A loop glycine, with no side chain to shield its backbone, marks this binding site on an acyl-CoA thioesterase from Cytophagales. The helices around it offer both nonpolar patches and glutamates.

Target sequence: MYSSDVHIRVRYAETDQMGYVYHGNFAAYFEVARTEAFRYLGISYKELEAEGVGMPVGELRVKYRRPARYDDLLRVRMLLRQMPEGSRVLFEYEIYNEADELLTEGSTLMVFVNSSTGRPTAIPQHVLESIRPYFS

Starting minibinder, 93 residues: PPMTLEHLEKLKASAKKYLAKEPEFLRQMAALLRALARVMESGGGGDSADSAEFEAAMDELKAAIERQPKSPALSFVKTGARMVERVYEDLRR

Modelled complex:
Amino acid sequence: MYSSDVHIRVRYAETDQMGYVYHGNFAAYFEVARTEAFRYLGISYKELEAEGVGMPVGELRVKYRRPARYDDLLRVRMLLRQMPEGSRVLFEYEIYNEADELLTEGSTLMVFVNSSTGRPTAIPQHVLESIRPYFS
Amino acid sequence: PPMTLEHLEKLKASAKKYLAKEPEFLRQMAALLRALARVMESGGGGDSADSAEFEAAMDELKAAIERQPKSPALSFVKTGARMVERVYEDLRR
């Protein structure tokens, strides 16, 4: 299994009048965690794009357990529980507050695509090889 | 979780397989991975001789990348180099 944590301070602009994080902003928090987790593996989205490979979100799921509030310091964890195969990668997420309470769970099913055609394509070998050391 | 010596051995095996037809990249990547292993075994830390050897090996790999901008192995080598560099940076914190 591979996992990676980032910390995000909730900004006022991300919250509603009650000071709760607007539900749509959790997708952006997941993206930050996913991007940094891949960067740690040496995988650059910019270079994937330059290779003609995109990775759009095919499916997003979110379970909201407790609200996140303005000025909370969130610990956003990305988990890759299974070695990816084919063209798809399931990323899972957990968001905790400073008290280590689980606020939010989620997942994104990402699909590797050929950017010029939009069709699914095999996960690039250099991506698979960077992930493989964390799996048996 | 941070990279372990076992993870590093798997990366070495991948490099041997993927770079079999790229002798300069294979040599430089192998040297870099050996130098990282020594830093990991010493527990990391500041300006040690192991850290200096790692940094020199990284510079040599980056120079090899610049000499071969059209190599079919370039994505693999760049990805591996960035991954190893981040592990090294974490060990020094």

The binder's helix 4 crosses that glycine, target G42, while its helix 1 lies along target Q125 to F135. All structures and binding outcomes here are computed, not measured. Each mutant is built on the parent, the best design so far, and its substitutions are kept only where stated.

## Mutant 1: K10Y

Binder K10, in helix 1, rests on target P133 and hydrogen-bonds to the F135 backbone. What does tyrosine do here?

Prediction: Affinity is expected to stay about the same. Y10 keeps the P133 contact and trades the backbone bond for hydrogen bonds to target E129 and R132, perhaps an even exchange. Binder P1 also leaves target S3.

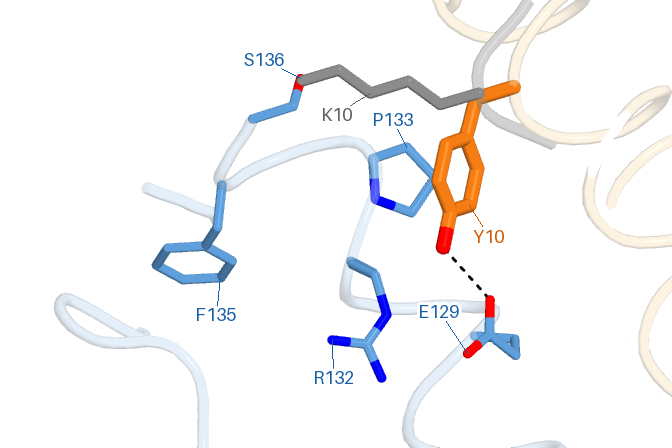
K10Y, with the old side chain gray, the new one orange, and target E129, R132, P133 and F135 blue. Only one of the repeated predictions is pictured each time, with dashes for its possible hydrogen bonds; the discussion ignores those that don't recur across predictions.

## Mutant 2: F76V/V87D

In binder helix 4, F76 leans on target E129, while V87 has no steady partner. How does changing both affect binding?

Prediction: The mutant is far less likely to bind, by the model, and has no reliable pose. Lost bulk at 76 or new charge at 87 could be responsible.

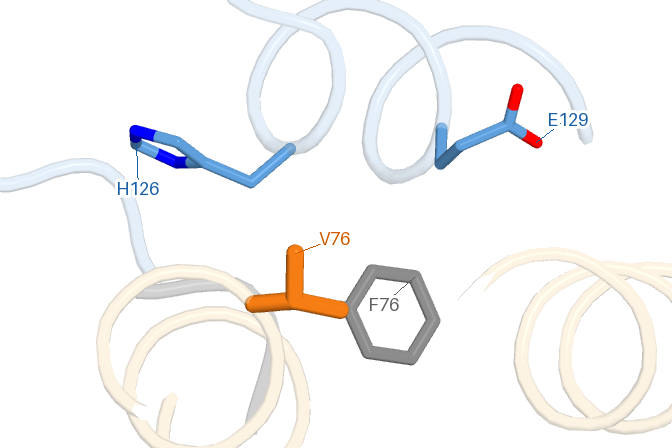
F76V overlaid on the parent's pose, near target H126 and E129.

## Mutant 3: K78S

Binder K78, in helix 4, only grazes target E47. Does shortening it to serine matter?

Prediction: K78S is expected to reduce affinity sharply, and no convincing complex forms. So faint a contact does not explain this, though lysine may attract the glutamate from a distance.

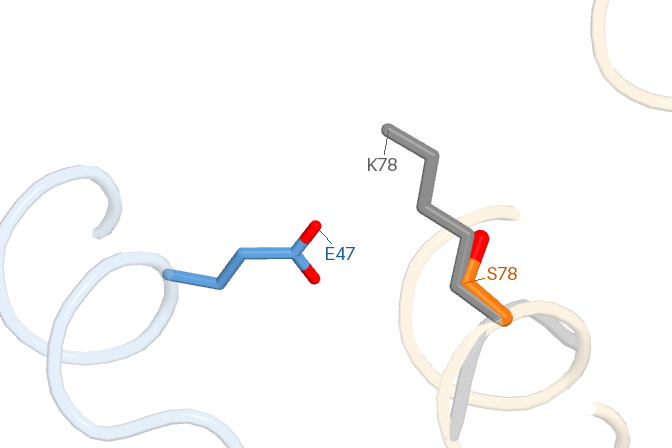
K78S placed on the parent's pose beside target E47.

## Mutant 4: R82W

From helix 4, binder R82 lies against target G42, hydrogen-bonds to its backbone and forms a salt bridge with E47. How does tryptophan compare?

Prediction: It is predicted to diminish binding greatly, leaving the pose uncertain. Tryptophan can donate a hydrogen bond, but probably cannot replace arginine's charge and flexible reach.

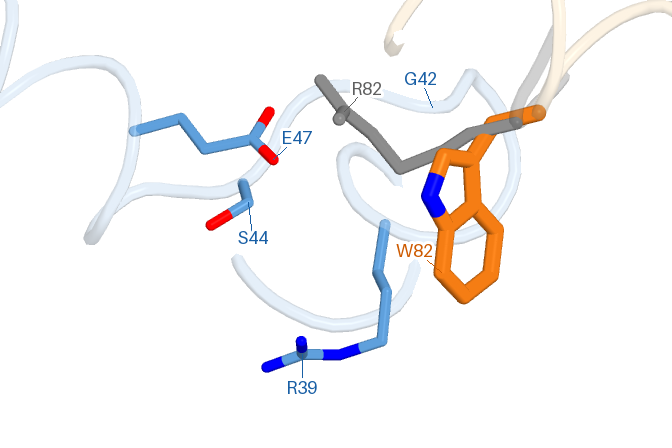
R82W with target R39, G42, S44 and E47.

## Mutant 5: K78R/M83L

Binder K78 brushes target E47, and M83, also in helix 4, nestles against target L41 and S130. What follows from these two conservative substitutions?

Prediction: By the model, the mutant is less likely to bind. Its placement is unresolved. Charge and nonpolar character are retained, so shape may matter at either position.

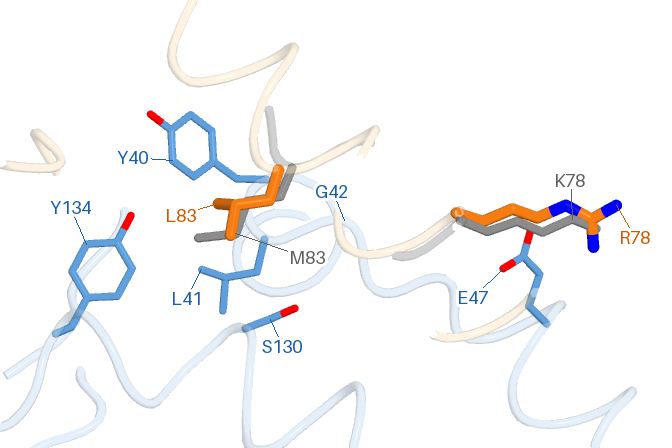
K78R/M83L among target L41, E47, S130 and Y134.

## Mutant 6: R82L

What if leucine replaces binder R82, the partner of target G42 and E47?

Prediction: A large reduction in affinity is expected, with no dependable pose. The likely reason is that a leucine side chain can form neither the hydrogen bond nor the salt bridge.

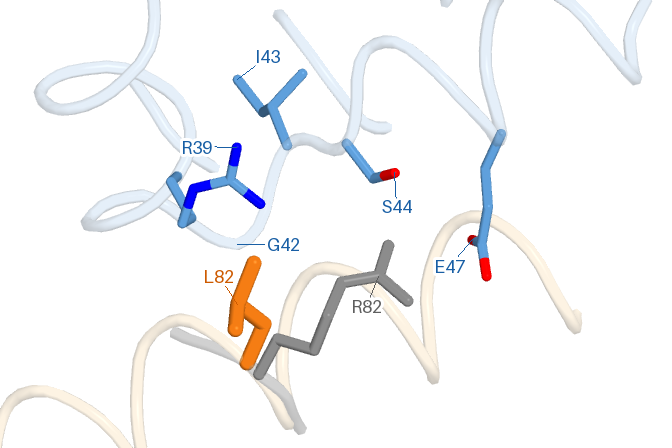
R82L superimposed on the parent's pose, by target G42, I43 and E47.

## Mutant 7: S75R/T79I

In binder helix 4, S75 hydrogen-bonds to target E51 and touches H126, while T79 hydrogen-bonds to H126 and touches G42. How do arginine and isoleucine fare?

Prediction: Together they are predicted to diminish binding severely, and the binder finds no clear position. Both hydroxyls give way to larger groups, so lost hydrogen bonds or crowding at either site may be the cause.

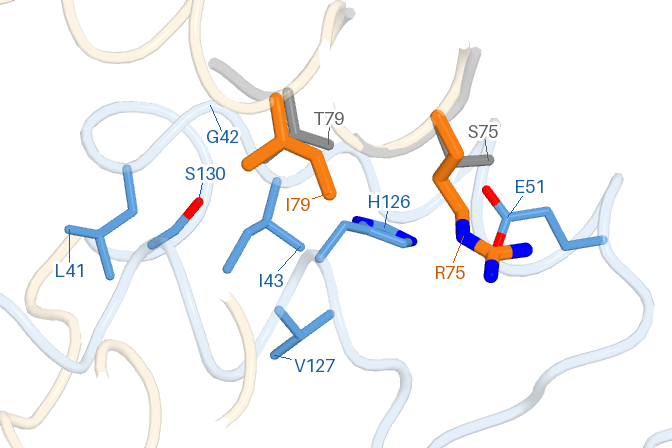
S75R/T79I laid onto the parent's pose, with target G42, E51 and H126.

## Mutant 8: M3L/R82H

Binder M3, in the opening loop, skims target Y134, and R82 engages target G42 and E47. What do leucine and histidine bring?

Prediction: The model makes binding much less likely and settles on no pose. Histidine is short and mostly neutral, which suggests trouble at 82, although M3L may contribute.

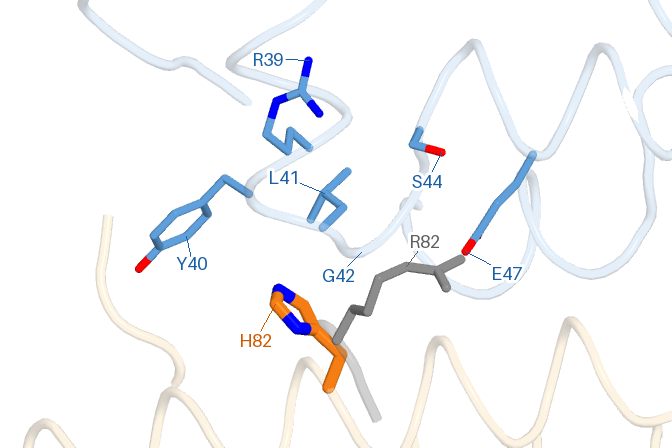
R82H near target R39, G42 and E47.

## Mutant 9: M83H

Binder M83 contacts target L41 and S130. What happens with histidine in its place?

Prediction: M83H is predicted to boost binding greatly, and this mutant becomes the parent. H83 still meets L41 and now both touches and hydrogen-bonds to target Y134, while binder V87 gains contact with target Y40. The ring plausibly suits this spot by offering a flat packing surface along with a polar nitrogen.

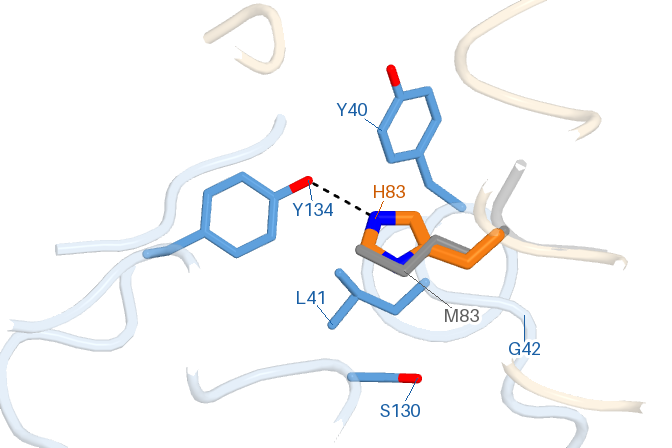
M83H with target Y40, L41, S130 and Y134.

## Mutant 10: R82L

With H83 in place, binder R82 still bonds to target G42 and E47. How does leucine do in this background?

Prediction: Again it is expected to reduce affinity steeply, with no trustworthy pose. H83 apparently cannot make up for arginine's polar contacts.

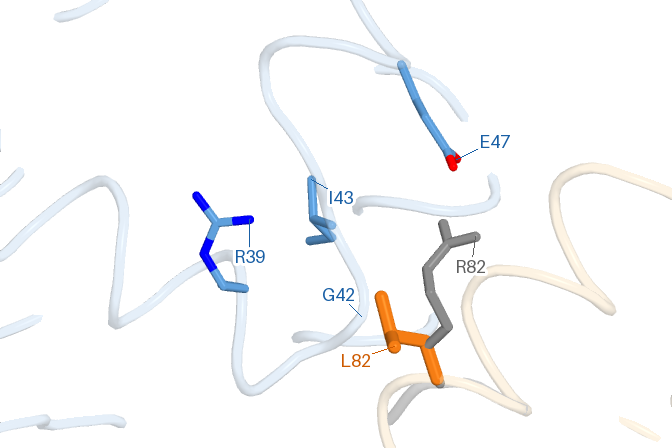
R82L set on the parent's pose, beside target R39, G42, I43 and E47.

## Mutant 11: L11Y/T79L

Binder L11, in helix 1, touches target P133. Binder T79 sits against target G42 and H126, hydrogen-bonding to the latter. What does enlarging both do?

Prediction: The pair is predicted to diminish binding markedly. Y11 stays on P133, and L79 meets target I43, H126 and S130 without the hydrogen bond. Binder H83 gains target Y40, but S75 loses its bond to E51, F76 its contact with H126, and R82 its packing against G42. Leucine may displace helix 4, though Y11 could share the blame.

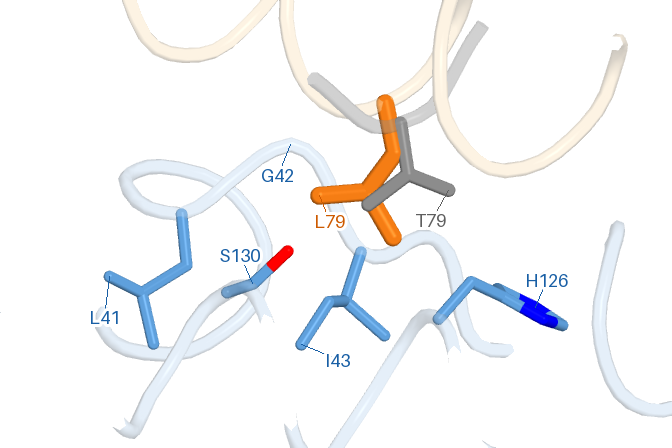
T79L among target G42, I43, H126 and S130.

## Mutant 12: H83D

Binder H83 lies against target L41 and Y134 and hydrogen-bonds to the tyrosine. What is the effect of aspartate, another polar residue?

Prediction: Binding becomes far less likely, by the model, and no firm pose emerges. Aspartate lacks the ring, and burying its charge beside L41 is probably costly.

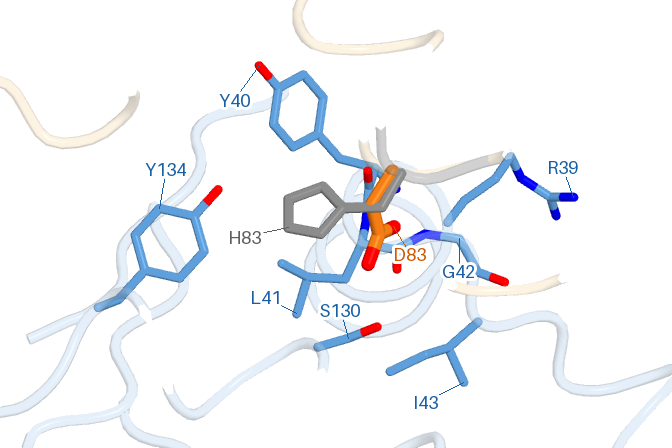
H83D overlaid on the parent's pose, with target L41, S130 and Y134.

## Mutant 13: L11Y/R86Y

Binder L11 touches target P133, and R86, in helix 4, rests on target Y40. How do two tyrosines compare?

Prediction: They are expected to reduce affinity. Y11 keeps P133 and Y86 reaches target R39 and Y40, but binder D90 loses a hydrogen bond to Y40. That loss may matter, though the effects of the two substitutions cannot be separated.

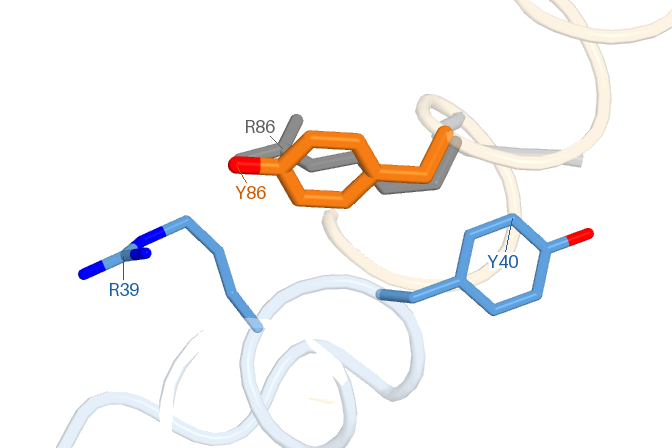
R86Y beside target R39 and Y40.

## Mutant 14: P1N/R82Y

P1, at the binder's tip, touches target S3, while R82 spans target G42 and E47. What comes of asparagine and tyrosine?

Prediction: Greatly diminished binding is predicted, with no well-defined complex. P1N is not tested alone, but losing arginine's charge and reach would fit every other result at 82.

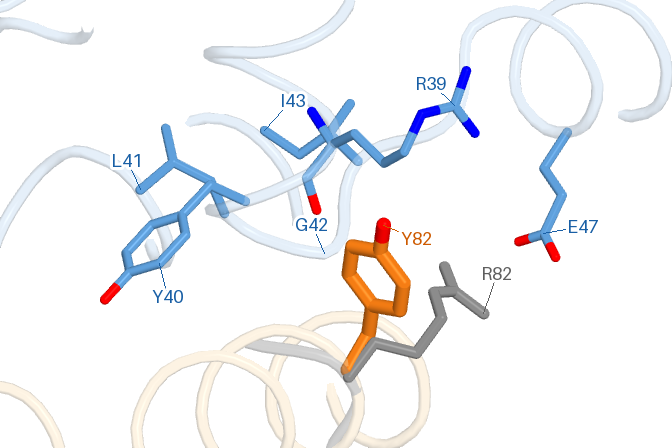
R82Y placed on the parent's pose, near target G42, I43 and E47.

## Mutant 15: L11F

Binder L11 contacts target P133. What does phenylalanine do as the only change?

Prediction: The mutant is less likely to bind, by the model. F11 remains on P133 and binder H83 gains target Y40, but target H126 loses its contact with binder F76 and its hydrogen bond to T79. Extra bulk on helix 1 may nudge helix 4.

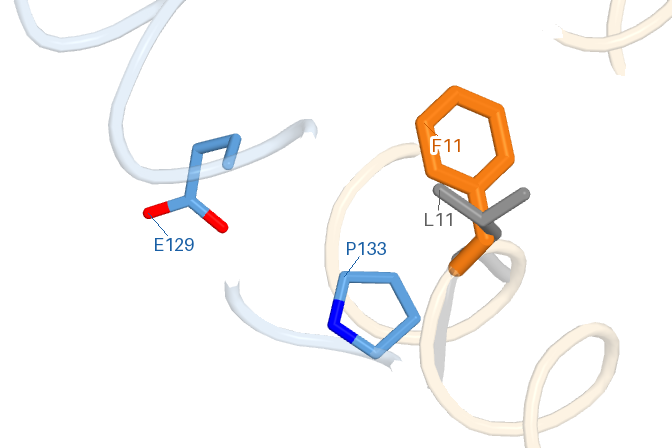
L11F with target E129 and P133.

## Mutant 16: P1Q/F76L

Binder P1 touches target S3, and F76 lies against target H126 and E129. How do glutamine and leucine fare?

Prediction: The pair is expected to enhance affinity, and both substitutions are kept. Q1 hydrogen-bonds to the backbone of target M1 and pairs backbone to backbone with S3, while L76 retains both of phenylalanine's partners. A more flexible terminus may help, as may a trimmer fit at 76, but neither can be credited alone.

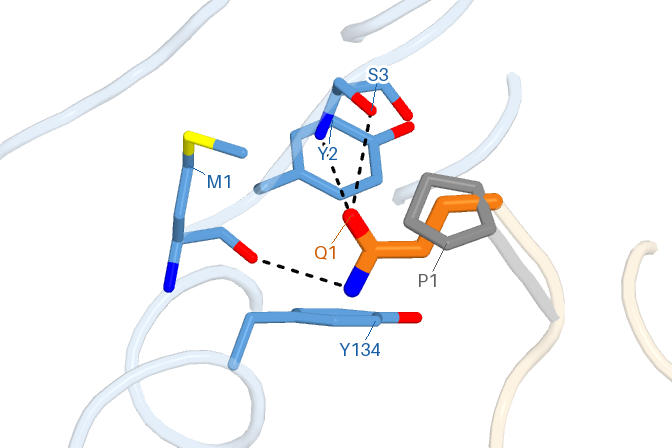
P1Q near target M1, Y2, S3 and Y134.

## The resulting design

The best design carries P1Q/F76L/M83H and is, by the model, far more likely to bind than the starting one, with a confidently predicted interface.

Final sequence: QPMTLEHLEKLKASAKKYLAKEPEFLRQMAALLRALARVMESGGGGDSADSAEFEAAMDELKAAIERQPKSPALSLVKTGARHVERVYEDLRR

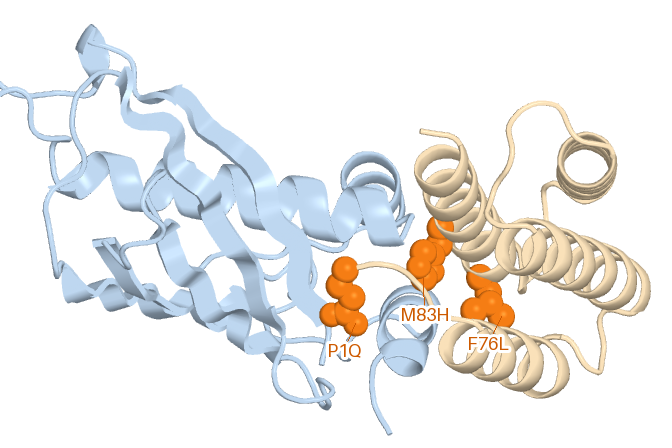
The whole final complex, with the target pale blue, the binder pale orange and the substituted side chains as orange spheres.

The predictions favor a binder whose helix 4 combines packing with well-placed polar groups. Arginine at 82 links the target's G42 backbone to E47, and lysine at 78 adds a second salt bridge to that glutamate. Histidine at 83, the one gain traced to a single substitution, fits target L41 and Y134. Small hydroxyl residues at 75 and 79 bond to target E51 and H126, while leucine at 76 and valine at 87 supply nonpolar contact. Elsewhere, the predictions favor leucine over an aromatic ring at 11, against target P133, and accommodate glutamine at 1 beside the target's first residues.

They argue against replacing binder R82, shortening K78 to serine or putting aspartate at 83. On the weaker evidence of paired substitutions, they also discourage larger side chains at 75 and 79, valine at 76, tyrosine at 86 and aspartate at 87.